The target was an acyl carrier protein from Acidobacteriota. The site was a largely helical surface with adjoining loops, mixing hydrophobic side chains with polar and charged ones, and the binder was an antibody Fv.

Target sequence: MSESVSPEVLTRVLRTLAETQKLPFEQVTPEATFEQLNIDSLDGINILFALENEFDINIPDESARLVRNVRQLAEGVQKLINEKPAPAA

Starting heavy and light chains: VH: EVQLVESGGGVVQPGGSLRLSCAASGFTISNSFMHWVRQAPGKGLEWVSVIDAGGGLTYYADSVKGRFSISRDDSKNSLYLQMNSLRTEDTALYYCAKGSYYPVFGFSSAPYGMDVWGQGTTVTVSS VL: QSVLTQPPSASGTPGQRVTISCSGSSSNIGANDVNWYQQLPGTAPKLLIYSNTNRPSGVPDRFSGSKSGTSASLAISGLQSEDEADYYCAARLIGGRWVFGGGTKLTVL

Modelled complex:
Amino acid sequence: MSESVSPEVLTRVLRTLAETQKLPFEQVTPEATFEQLNIDSLDGINILFALENEFDINIPDESARLVRNVRQLAEGVQKLINEKPAPAA
Amino acid sequence: EVQLVESGGGVVQPGGSLRLSCAASGFTISNSFMHWVRQAPGKGLEWVSVIDAGGGLTYYADSVKGRFSISRDDSKNSLYLQMNSLRTEDTALYYCAKGSYYPVFGFSSAPYGMDVWGQGTTVTVSS
Amino acid sequence: QSVLTQPPSASGTPGQRVTISCSGSSSNIGANDVNWYQQLPGTAPKLLIYSNTNRPSGVPDRFSGSKSGTSASLAISGLQSEDEADYYCAARLIGGRWVFGGGTKLTVL
Repeated sequence: MSESVSPEVLTRVLRTLAETQKLPFEQVTPEATFEQLNIDSLDGINILFALENEFDINIPDESARLVRNVRQLAEGVQKLINEKPAPAA
Repeated sequence: EVQLVESGGGVVQPGGSLRLSCAASGFTISNSFMHWVRQAPGKGLEWVSVIDAGGGLTYYADSVKGRFSISRDDSKNSLYLQMNSLRTEDTALYYCAKGSYYPVFGFSSAPYGMDVWGQGTTVTVSS
Repeated sequence: QSVLTQPPSASGTPGQRVTISCSGSSSNIGANDVNWYQQLPGTAPKLLIYSNTNRPSGVPDRFSGSKSGTSASLAISGLQSEDEADYYCAARLIGGRWVFGGGTKLTVL
């Protein structure tokens, strides 16, 4: 199981978050906490749904409750992408 | 008293349009996700649509996507459902419901679900 | 056709314990929390259980929920005649969408 996030996945997570929150892309860094970005509880739900649609993944509710910053979010997304079943022929 | 009251239902021919309204009292909808759920006569519940607290994000069931449009007017404390290209299978009692979501990202459990419901408004699509 | 499968009916006598099952998949119950709704005859649905096991204020503790794998269960202990109703499980899908089970009609004999 890879713990690292590909640059492509990281960039897409950062962009999705910035677009959803209407933040300048340069303010959204992997080390930023959701509190530092002024993301409230309703914003968090919107971000969750936006990422699920961007990557066509199902982020488990239990996992989403444990994420504290943007890097952890990107790592979780990468893990879920890695766990997707192979596409049918 | 916390209350949701739907209106705007009626009888319409296939291909027609209706606009449903839902007025809230006893609370403000401004901080809530709002839902439409329908129930065909003698059948179970079917989730239809949701709109976020800011009104910028909407989601629809596949059965209505492209035909129905959810909207809100927080200044009137009201939720709306514009229904176009209606089909006989859209015949149902339409409920509006308040979403109660716990935050994610280190807060409490989420999503919480639909915790306040109206009594519904009836839509009949028939020739 | 519902992605969440419930038995169409259940029954019990006053004082008994009844369970209602809800079977789904890895894309709904397997990933996401389960809610339960009670619909008394002629009334709107009421939130009964949220996030698998939690009761909203005003719901008696004889109602309990559980989840294991891709299945969820509602248990009603100390069954009462006023518990006669339709019961629906619900789970979130990808994005902000939701799905309900087909419903279970509970009869109190």

All structures and binding effects described here were computed, not measured. Numbering runs sequentially along each chain. Each trial was compared with the parent, the best design up to that point.

The first trial changed light-chain Asn32 to His. The asparagine had hydrogen-bonded to target Asn58 and rested against Asp61. Carrying this mutation, the binder was predicted to bind better than the parent. Histidine hydrogen-bonded to both target residues, suggesting that its ring bridged them more effectively, and it was kept.

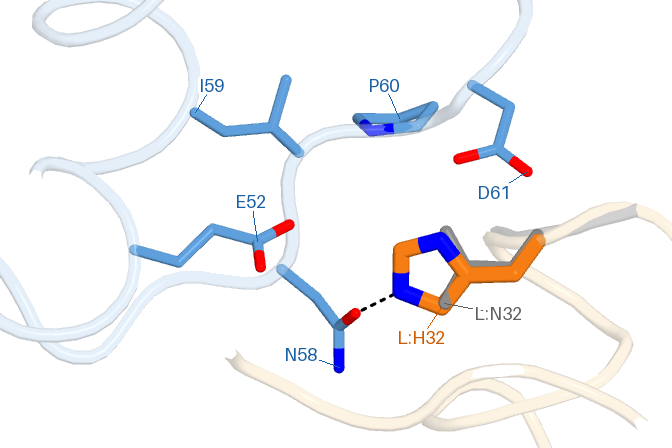
Light-chain Asn32 to His near target Asn58 and Asp61, with the old side chain gray, the new one orange and target residues blue. In every panel, a dashed line is a polar contact in that particular model; the description keeps to bonds found in a majority of the models.

The second trial paired heavy-chain Phe107 to Lys with light-chain Asp33 to Arg. The phenylalanine had packed on target Asp40 and Ser41. The aspartate had formed a salt bridge with target Arg65 and a backbone hydrogen bond to Asp61, whose negative charge lay close to its own. The variant's predicted affinity seemed about the same as the parent's. Lysine only grazed target Arg65, while arginine retained just the backbone bond. Relief of repulsion may have offset the lost contacts, and neither mutation was kept.

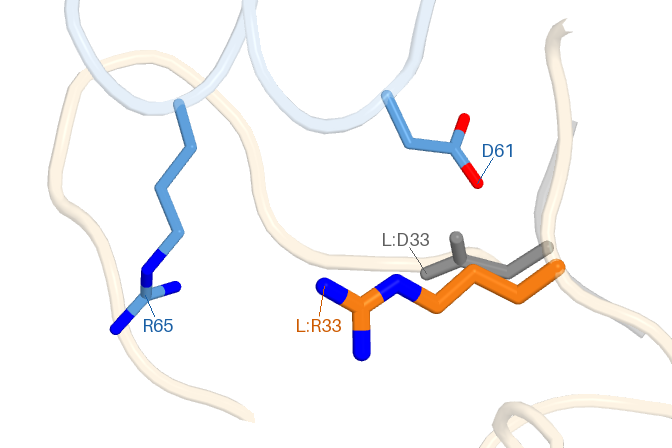
Light-chain Asp33 to Arg beside target Asp61 and Arg65.

The third trial changed heavy-chain Phe33 to Val, replacing a ring that lay against target Leu42, Ile45 and Phe49. This mutation was expected to weaken the complex. Valine kept only a faint contact with Leu42 and was probably too short to cover this hydrophobic patch. The parent stayed.

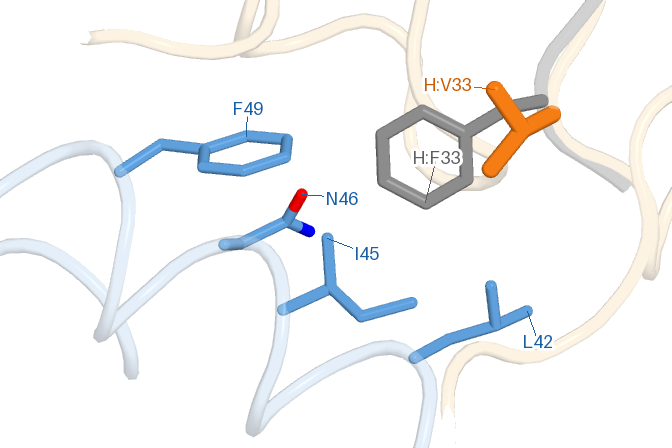
Heavy-chain Phe33 to Val near target Leu42, Ile45 and Phe49.

The fourth trial combined heavy-chain Ser100 to Gly and Tyr102 to Asn. The serine had made no steady target contact, while the tyrosine had packed on and hydrogen-bonded to target Arg65. The modelling suggested that the pair might make the binder more potent. Glycine made no steady contact either, asparagine merely brushed target Ile45, Asp61 and Arg65, and heavy-chain Phe33 lost target Phe49. The contacts did not explain the gain, though the CDR-H3 loop may have settled more easily with smaller residues. Both mutations were carried forward.

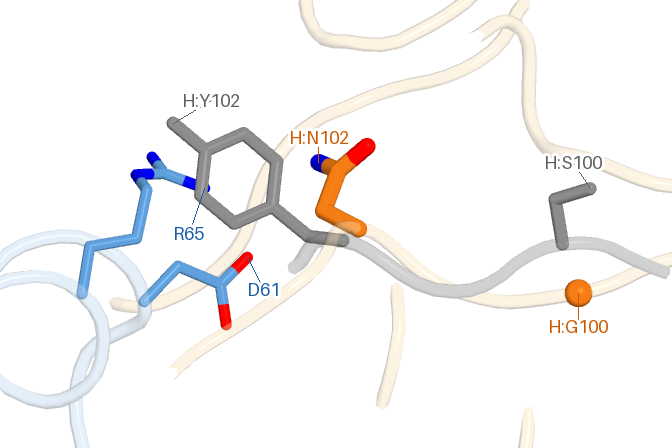
Heavy-chain Ser100 to Gly and Tyr102 to Asn, with target Asp61 and Arg65.

The fifth trial made heavy-chain Phe105 to Tyr and light-chain Gly96 to Arg. The phenylalanine had nestled among target Phe34, Gly44, Ile47, Val67 and Leu73, its backbone bonded to that of Ala64. The glycine had only skimmed target Phe49. Predicted affinity went down, and the pair was dropped. Arginine packed on Phe49, but the pose shifted: tyrosine had no steady contact, heavy-chain Phe107 moved onto target Phe34 and Gly44, and heavy-chain Asp52 and Leu57 lost target Asn46. A hydroxyl may have suited the hydrophobic pocket poorly, although the arginine could also have driven the shift.

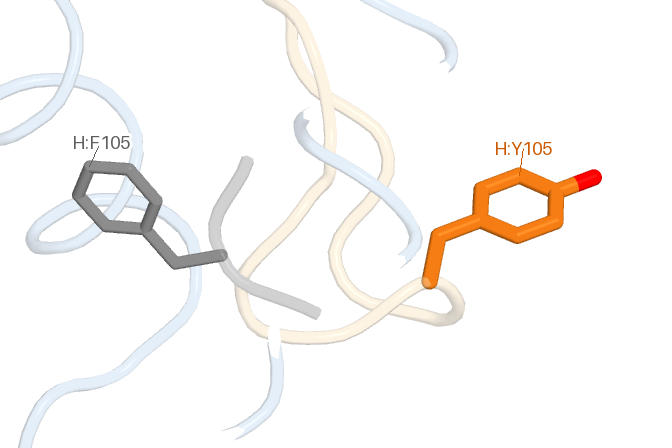
Heavy-chain Phe105 to Tyr, with the old binder laid onto the new pose and no target residue close enough to draw.

The sixth trial joined heavy-chain Phe33 to Pro with Asn102 to Phe. The old ring had covered target Leu42 and Ile45, and the asparagine had lightly touched Ile45, Asp61 and Arg65. Carrying both, the modelled complex appeared far less stable than the parent's. The new phenylalanine reached target Ile45, but proline made no steady contact, and heavy-chain Asp52 and Leu57 again lost target Asn46. Either lost hydrophobic cover or added bulk could have been responsible, and neither mutation was retained.

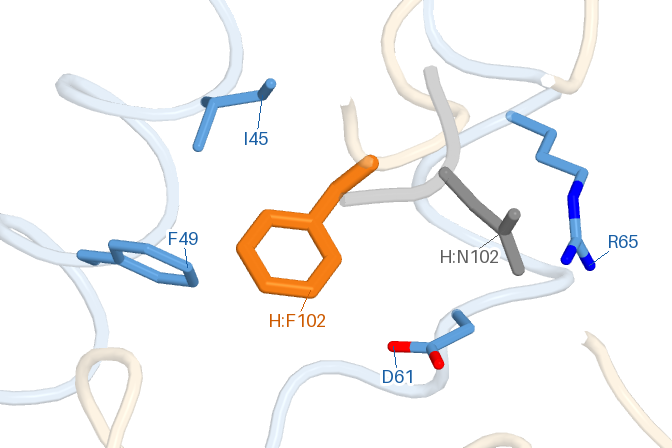
Heavy-chain Asn102 to Phe near target Ile45, Phe49, Asp61 and Arg65.

The seventh trial changed heavy-chain Tyr59 to Trp, at a position that packed on target Phe49. With tryptophan, the binder was predicted to bind much like the parent. The larger ring made the same contact and apparently added nothing useful, so tyrosine stayed.

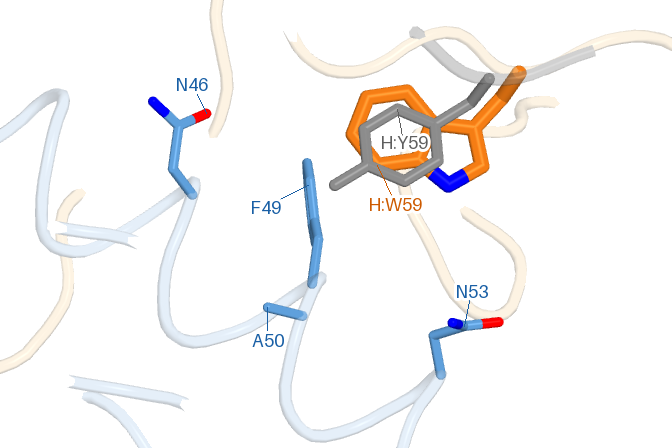
Heavy-chain Tyr59 to Trp near target Asn46, Phe49 and Asn53.

The eighth trial made light-chain Ala31 to Thr and Arg92 to Gln. The alanine had shared a backbone hydrogen bond with target Asp61. The arginine had lain against target Phe49 and formed salt bridges with Glu52 and Asp61. This variant's computed affinity seemed far lower than the parent's, and it was set aside. No reliable pose emerged. Losing a positive charge between two acidic groups was a plausible cause, though threonine may have contributed.

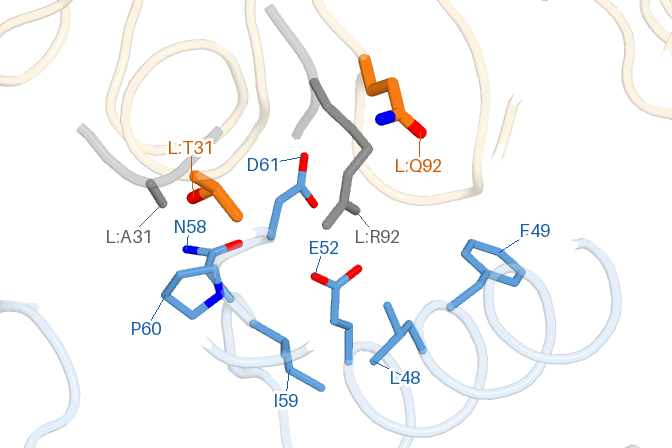
Light-chain Ala31 to Thr and Arg92 to Gln, with target Phe49, Glu52 and Asp61.

The ninth trial changed light-chain Arg92 to Ile alone, at the same junction of target Phe49, Glu52 and Asp61. The mutation was expected to weaken the complex greatly. Isoleucine held no steady target contact, presumably because a short, neutral side chain supplied neither arginine's reach nor its charge. Arginine remained.

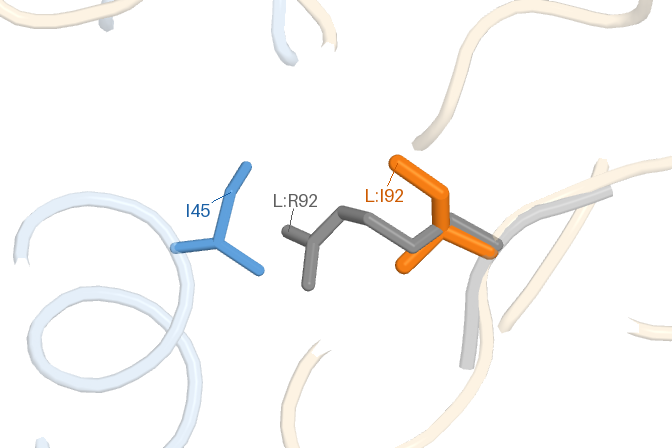
Light-chain Arg92 to Ile, with the old binder laid onto the new pose and target Ile45 drawn.

The tenth trial combined heavy-chain Asn102 to Ala and Val104 to Asp. The asparagine's contacts had been light, whereas the valine had packed on target Gly44, Ile45 and Ala64. By prediction, the pair left the binder about as potent as the parent. Neither new residue touched the target steadily. Heavy-chain Tyr101 lost target Phe49, and heavy-chain Phe105 gave up target Phe34 and Gly44, which heavy-chain Phe107 took over along with target Ile47. One ring standing in for another may have cushioned the losses. The parent was unchanged.

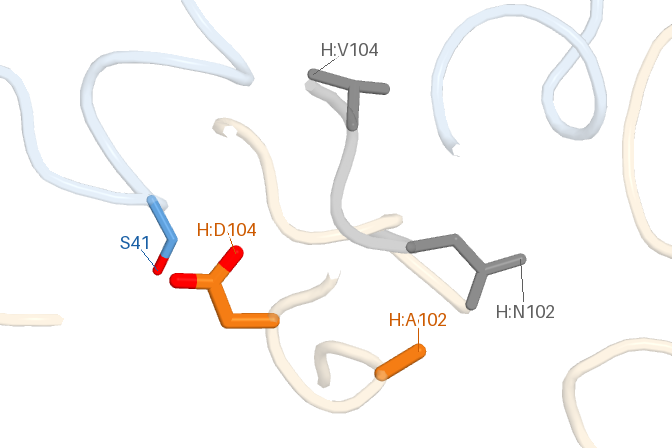
Heavy-chain Asn102 to Ala and Val104 to Asp, with the old binder laid onto the new pose and target Ser41 drawn.

The eleventh trial returned light-chain His32 to Asn. The histidine had packed on and hydrogen-bonded to both target Asn58 and Asp61. Predicted affinity fell sharply. Asparagine rested on Asp61 without either hydrogen bond, and light-chain Ile94 lost its contact with target Asn58. This supported the view that histidine organized this edge of the interface, and it stayed.

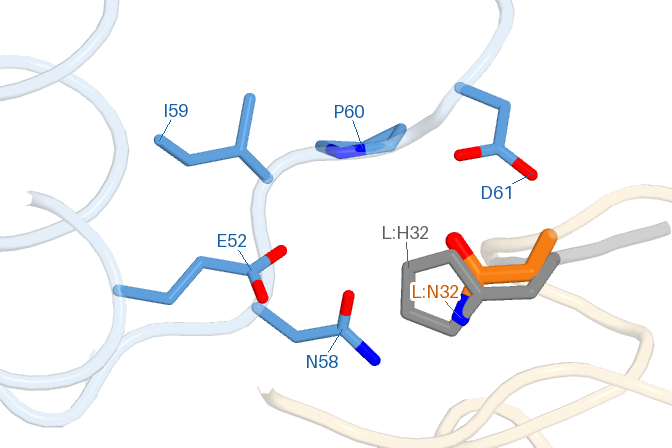
Light-chain His32 to Asn near target Asn58 and Asp61.

The twelfth trial paired heavy-chain Pro111 to Asp with light-chain Asp33 to Asn. The proline had no steady target contact. The aspartate still had its salt bridge with target Arg65 and its backbone bond to the like-charged Asp61. Carrying these mutations, the modelled complex appeared more stable than the parent's, and both were adopted. Heavy-chain Asp111 made no steady contact, and light-chain Asn33 kept only the backbone bond. Heavy-chain Asn102 now packed on target Asp61, and light-chain Ala31 on target Pro60. A neutral amide may have removed the repulsion without placing a positive charge near target Arg65, as arginine would have, but neither mutation was tested alone.

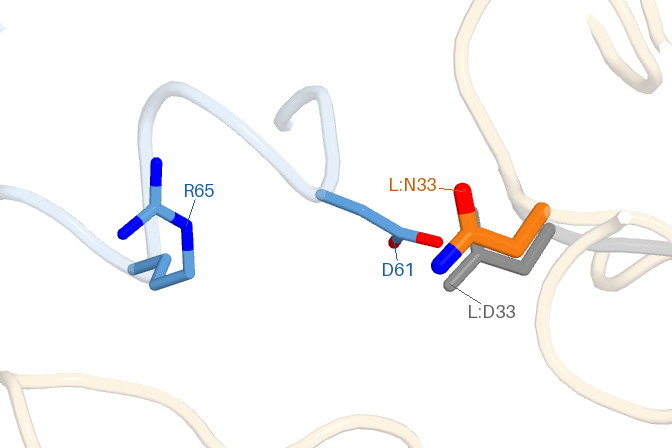
Light-chain Asp33 to Asn beside target Asp61 and Arg65.

The thirteenth trial made heavy-chain Phe33 to Pro and light-chain Ser26 to Leu. The ring had packed on target Leu42 and Ile45, and the serine had just reached target Asn58. Carrying the pair, the binder was predicted to bind far worse than the parent. Neither replacement made steady contact. Heavy-chain Ala53 and Tyr101 moved onto target Leu42, while packing on target Asn46 and Phe49 was reduced. The neighbors apparently could not replace the ring, though the leucine's share was unknown. Both mutations were discarded.

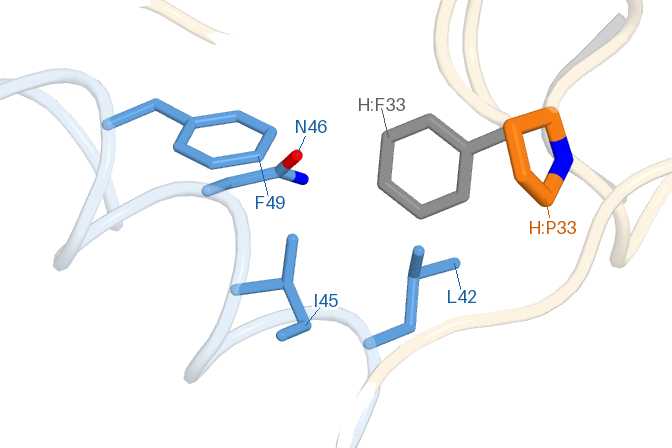
Heavy-chain Phe33 to Pro near target Leu42, Ile45, Asn46 and Phe49.

The fourteenth trial repeated light-chain Arg92 to Ile on the current parent, where arginine packed on target Phe49 and formed a salt bridge with Glu52. The variant's predicted affinity seemed far lower. It had no dependable pose, suggesting that the arginine mattered even without its bridge to target Asp61, and the parent stood.

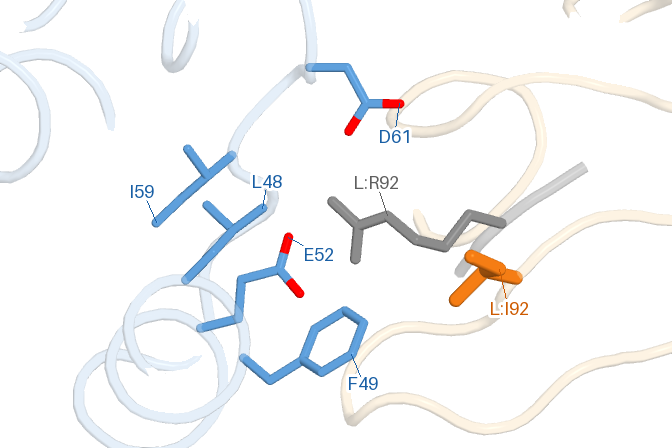
Light-chain Arg92 to Ile near target Phe49, Glu52 and Asp61.

The fifteenth trial combined heavy-chain Phe107 to Gly with light-chain Arg92 to Met. These residues had contacted target Asp40 and Ser41, and target Phe49 and Glu52, respectively. The pair was expected to weaken the complex severely and was not kept. The binder could not be placed with confidence. Methionine offered length without charge, which may have been insufficient, but the missing ring confounded that reading.

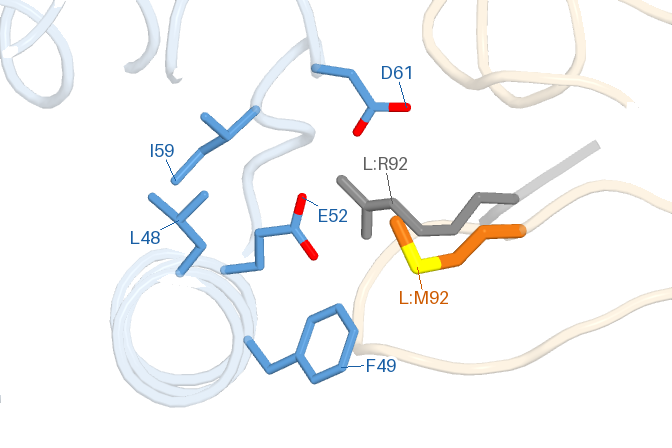
Light-chain Arg92 to Met near target Leu48, Phe49 and Glu52.

The sixteenth trial made heavy-chain Phe105 to Leu and light-chain Ala31 to Arg. The phenylalanine had occupied the hydrophobic pocket around target Phe34, and the alanine had packed on target Pro60 while bonding to the Asp61 backbone. Predictions suggested that the pair might make the binder far less potent. The pose was uncertain, so an underfilled pocket and crowding by arginine both remained possible explanations. Neither mutation was taken forward.

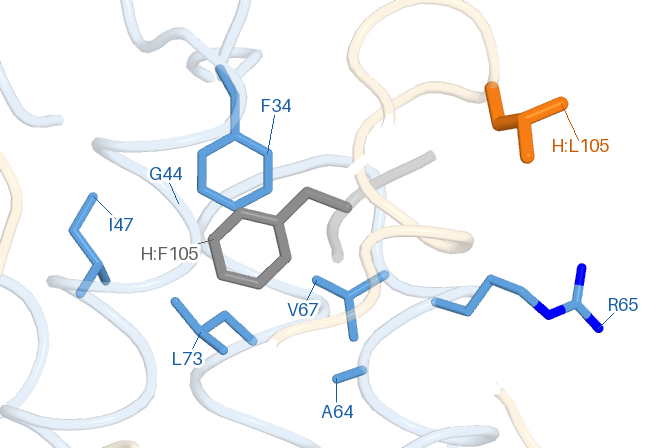
Heavy-chain Phe105 to Leu, with the variant laid onto the earlier pose near target Phe34, Ile47, Val67 and Leu73.

The seventeenth trial joined heavy-chain Tyr59 to Phe with light-chain Arg92 to Leu. Both old residues had packed on target Phe49, and the arginine had also paired with Glu52. Computed affinity dropped steeply, and the parent was retained. Again no trustworthy pose was found. Given the isoleucine trials, losing arginine was a likelier cause than losing the tyrosine hydroxyl.

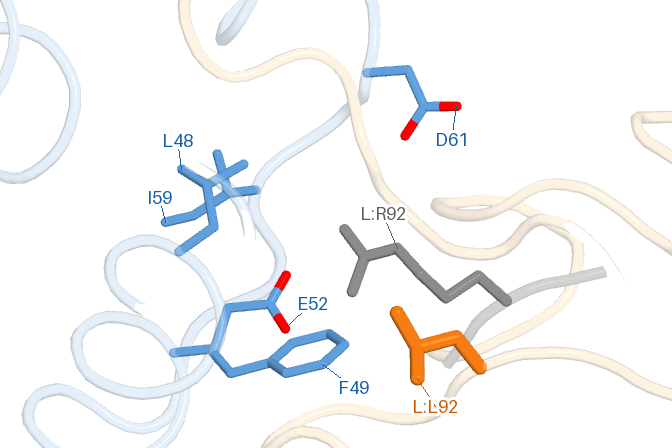
Light-chain Arg92 to Leu near target Phe49, Glu52 and Asp61.

The eighteenth trial changed heavy-chain Asn102 to Tyr. By then the asparagine packed on and hydrogen-bonded to target Asp61. Carrying tyrosine, the modelled complex appeared far less stable than the parent's. The ring turned to target Phe49, which heavy-chain Tyr101 lost, and light-chain Ser27 and Ala31 lost target Asn58 and Pro60, respectively. Its bulk probably disturbed both chains' fit, and asparagine stayed.

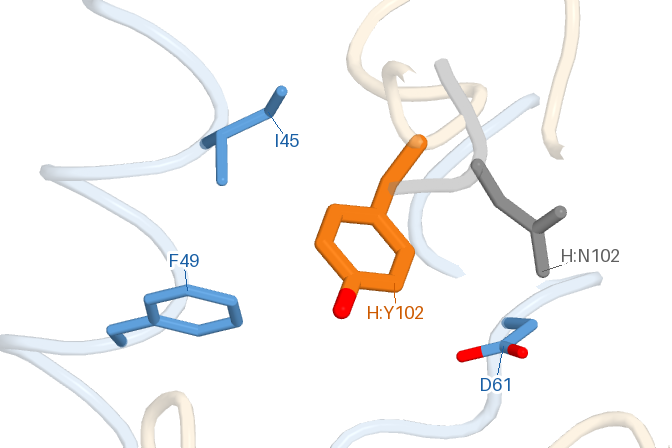
Heavy-chain Asn102 to Tyr near target Ile45, Phe49 and Asp61.

The best design came from the twelfth trial, with heavy-chain Gly100, Asn102 and Asp111 and light-chain His32 and Asn33. It was predicted to bind far better than the starting design, with a confidently modelled interface.

Final heavy and light chains: VH: EVQLVESGGGVVQPGGSLRLSCAASGFTISNSFMHWVRQAPGKGLEWVSVIDAGGGLTYYADSVKGRFSISRDDSKNSLYLQMNSLRTEDTALYYCAKGGYNPVFGFSSADYGMDVWGQGTTVTVSS VL: QSVLTQPPSASGTPGQRVTISCSGSSSNIGAHNVNWYQQLPGTAPKLLIYSNTNRPSGVPDRFSGSKSGTSASLAISGLQSEDEADYYCAARLIGGRWVFGGGTKLTVL

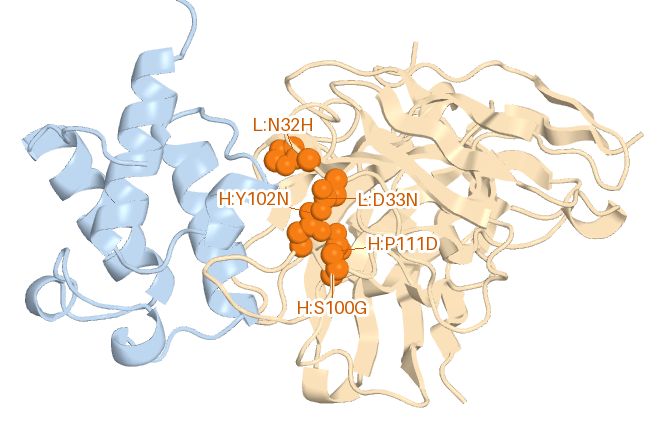
The final complex, with the target pale blue, the binder pale orange and side chains that differ from the start as orange spheres.

For this target, the predictions favored aromatic cover of the hydrophobic surface and well-matched polar groups beside it. Single mutations gave the clearest support to light-chain Arg92 against target Phe49 and Glu52, light-chain His32 bridging target Asn58 and Asp61, and heavy-chain Phe33 over target Leu42 and Ile45. Heavy-chain Phe105 appeared to suit the pocket around target Phe34, though it was only changed in pairs. Heavy-chain Tyr59 tolerated a larger ring, and heavy-chain Asp52 and Leu57 held target Asn46 in the best design. Near target Asp61, the predictions favored small neutral amides at heavy-chain 102 and, less certainly, light-chain 33. They argued against an uncharged residue at light-chain 92, a small one at heavy-chain 33 and a bulky ring at heavy-chain 102.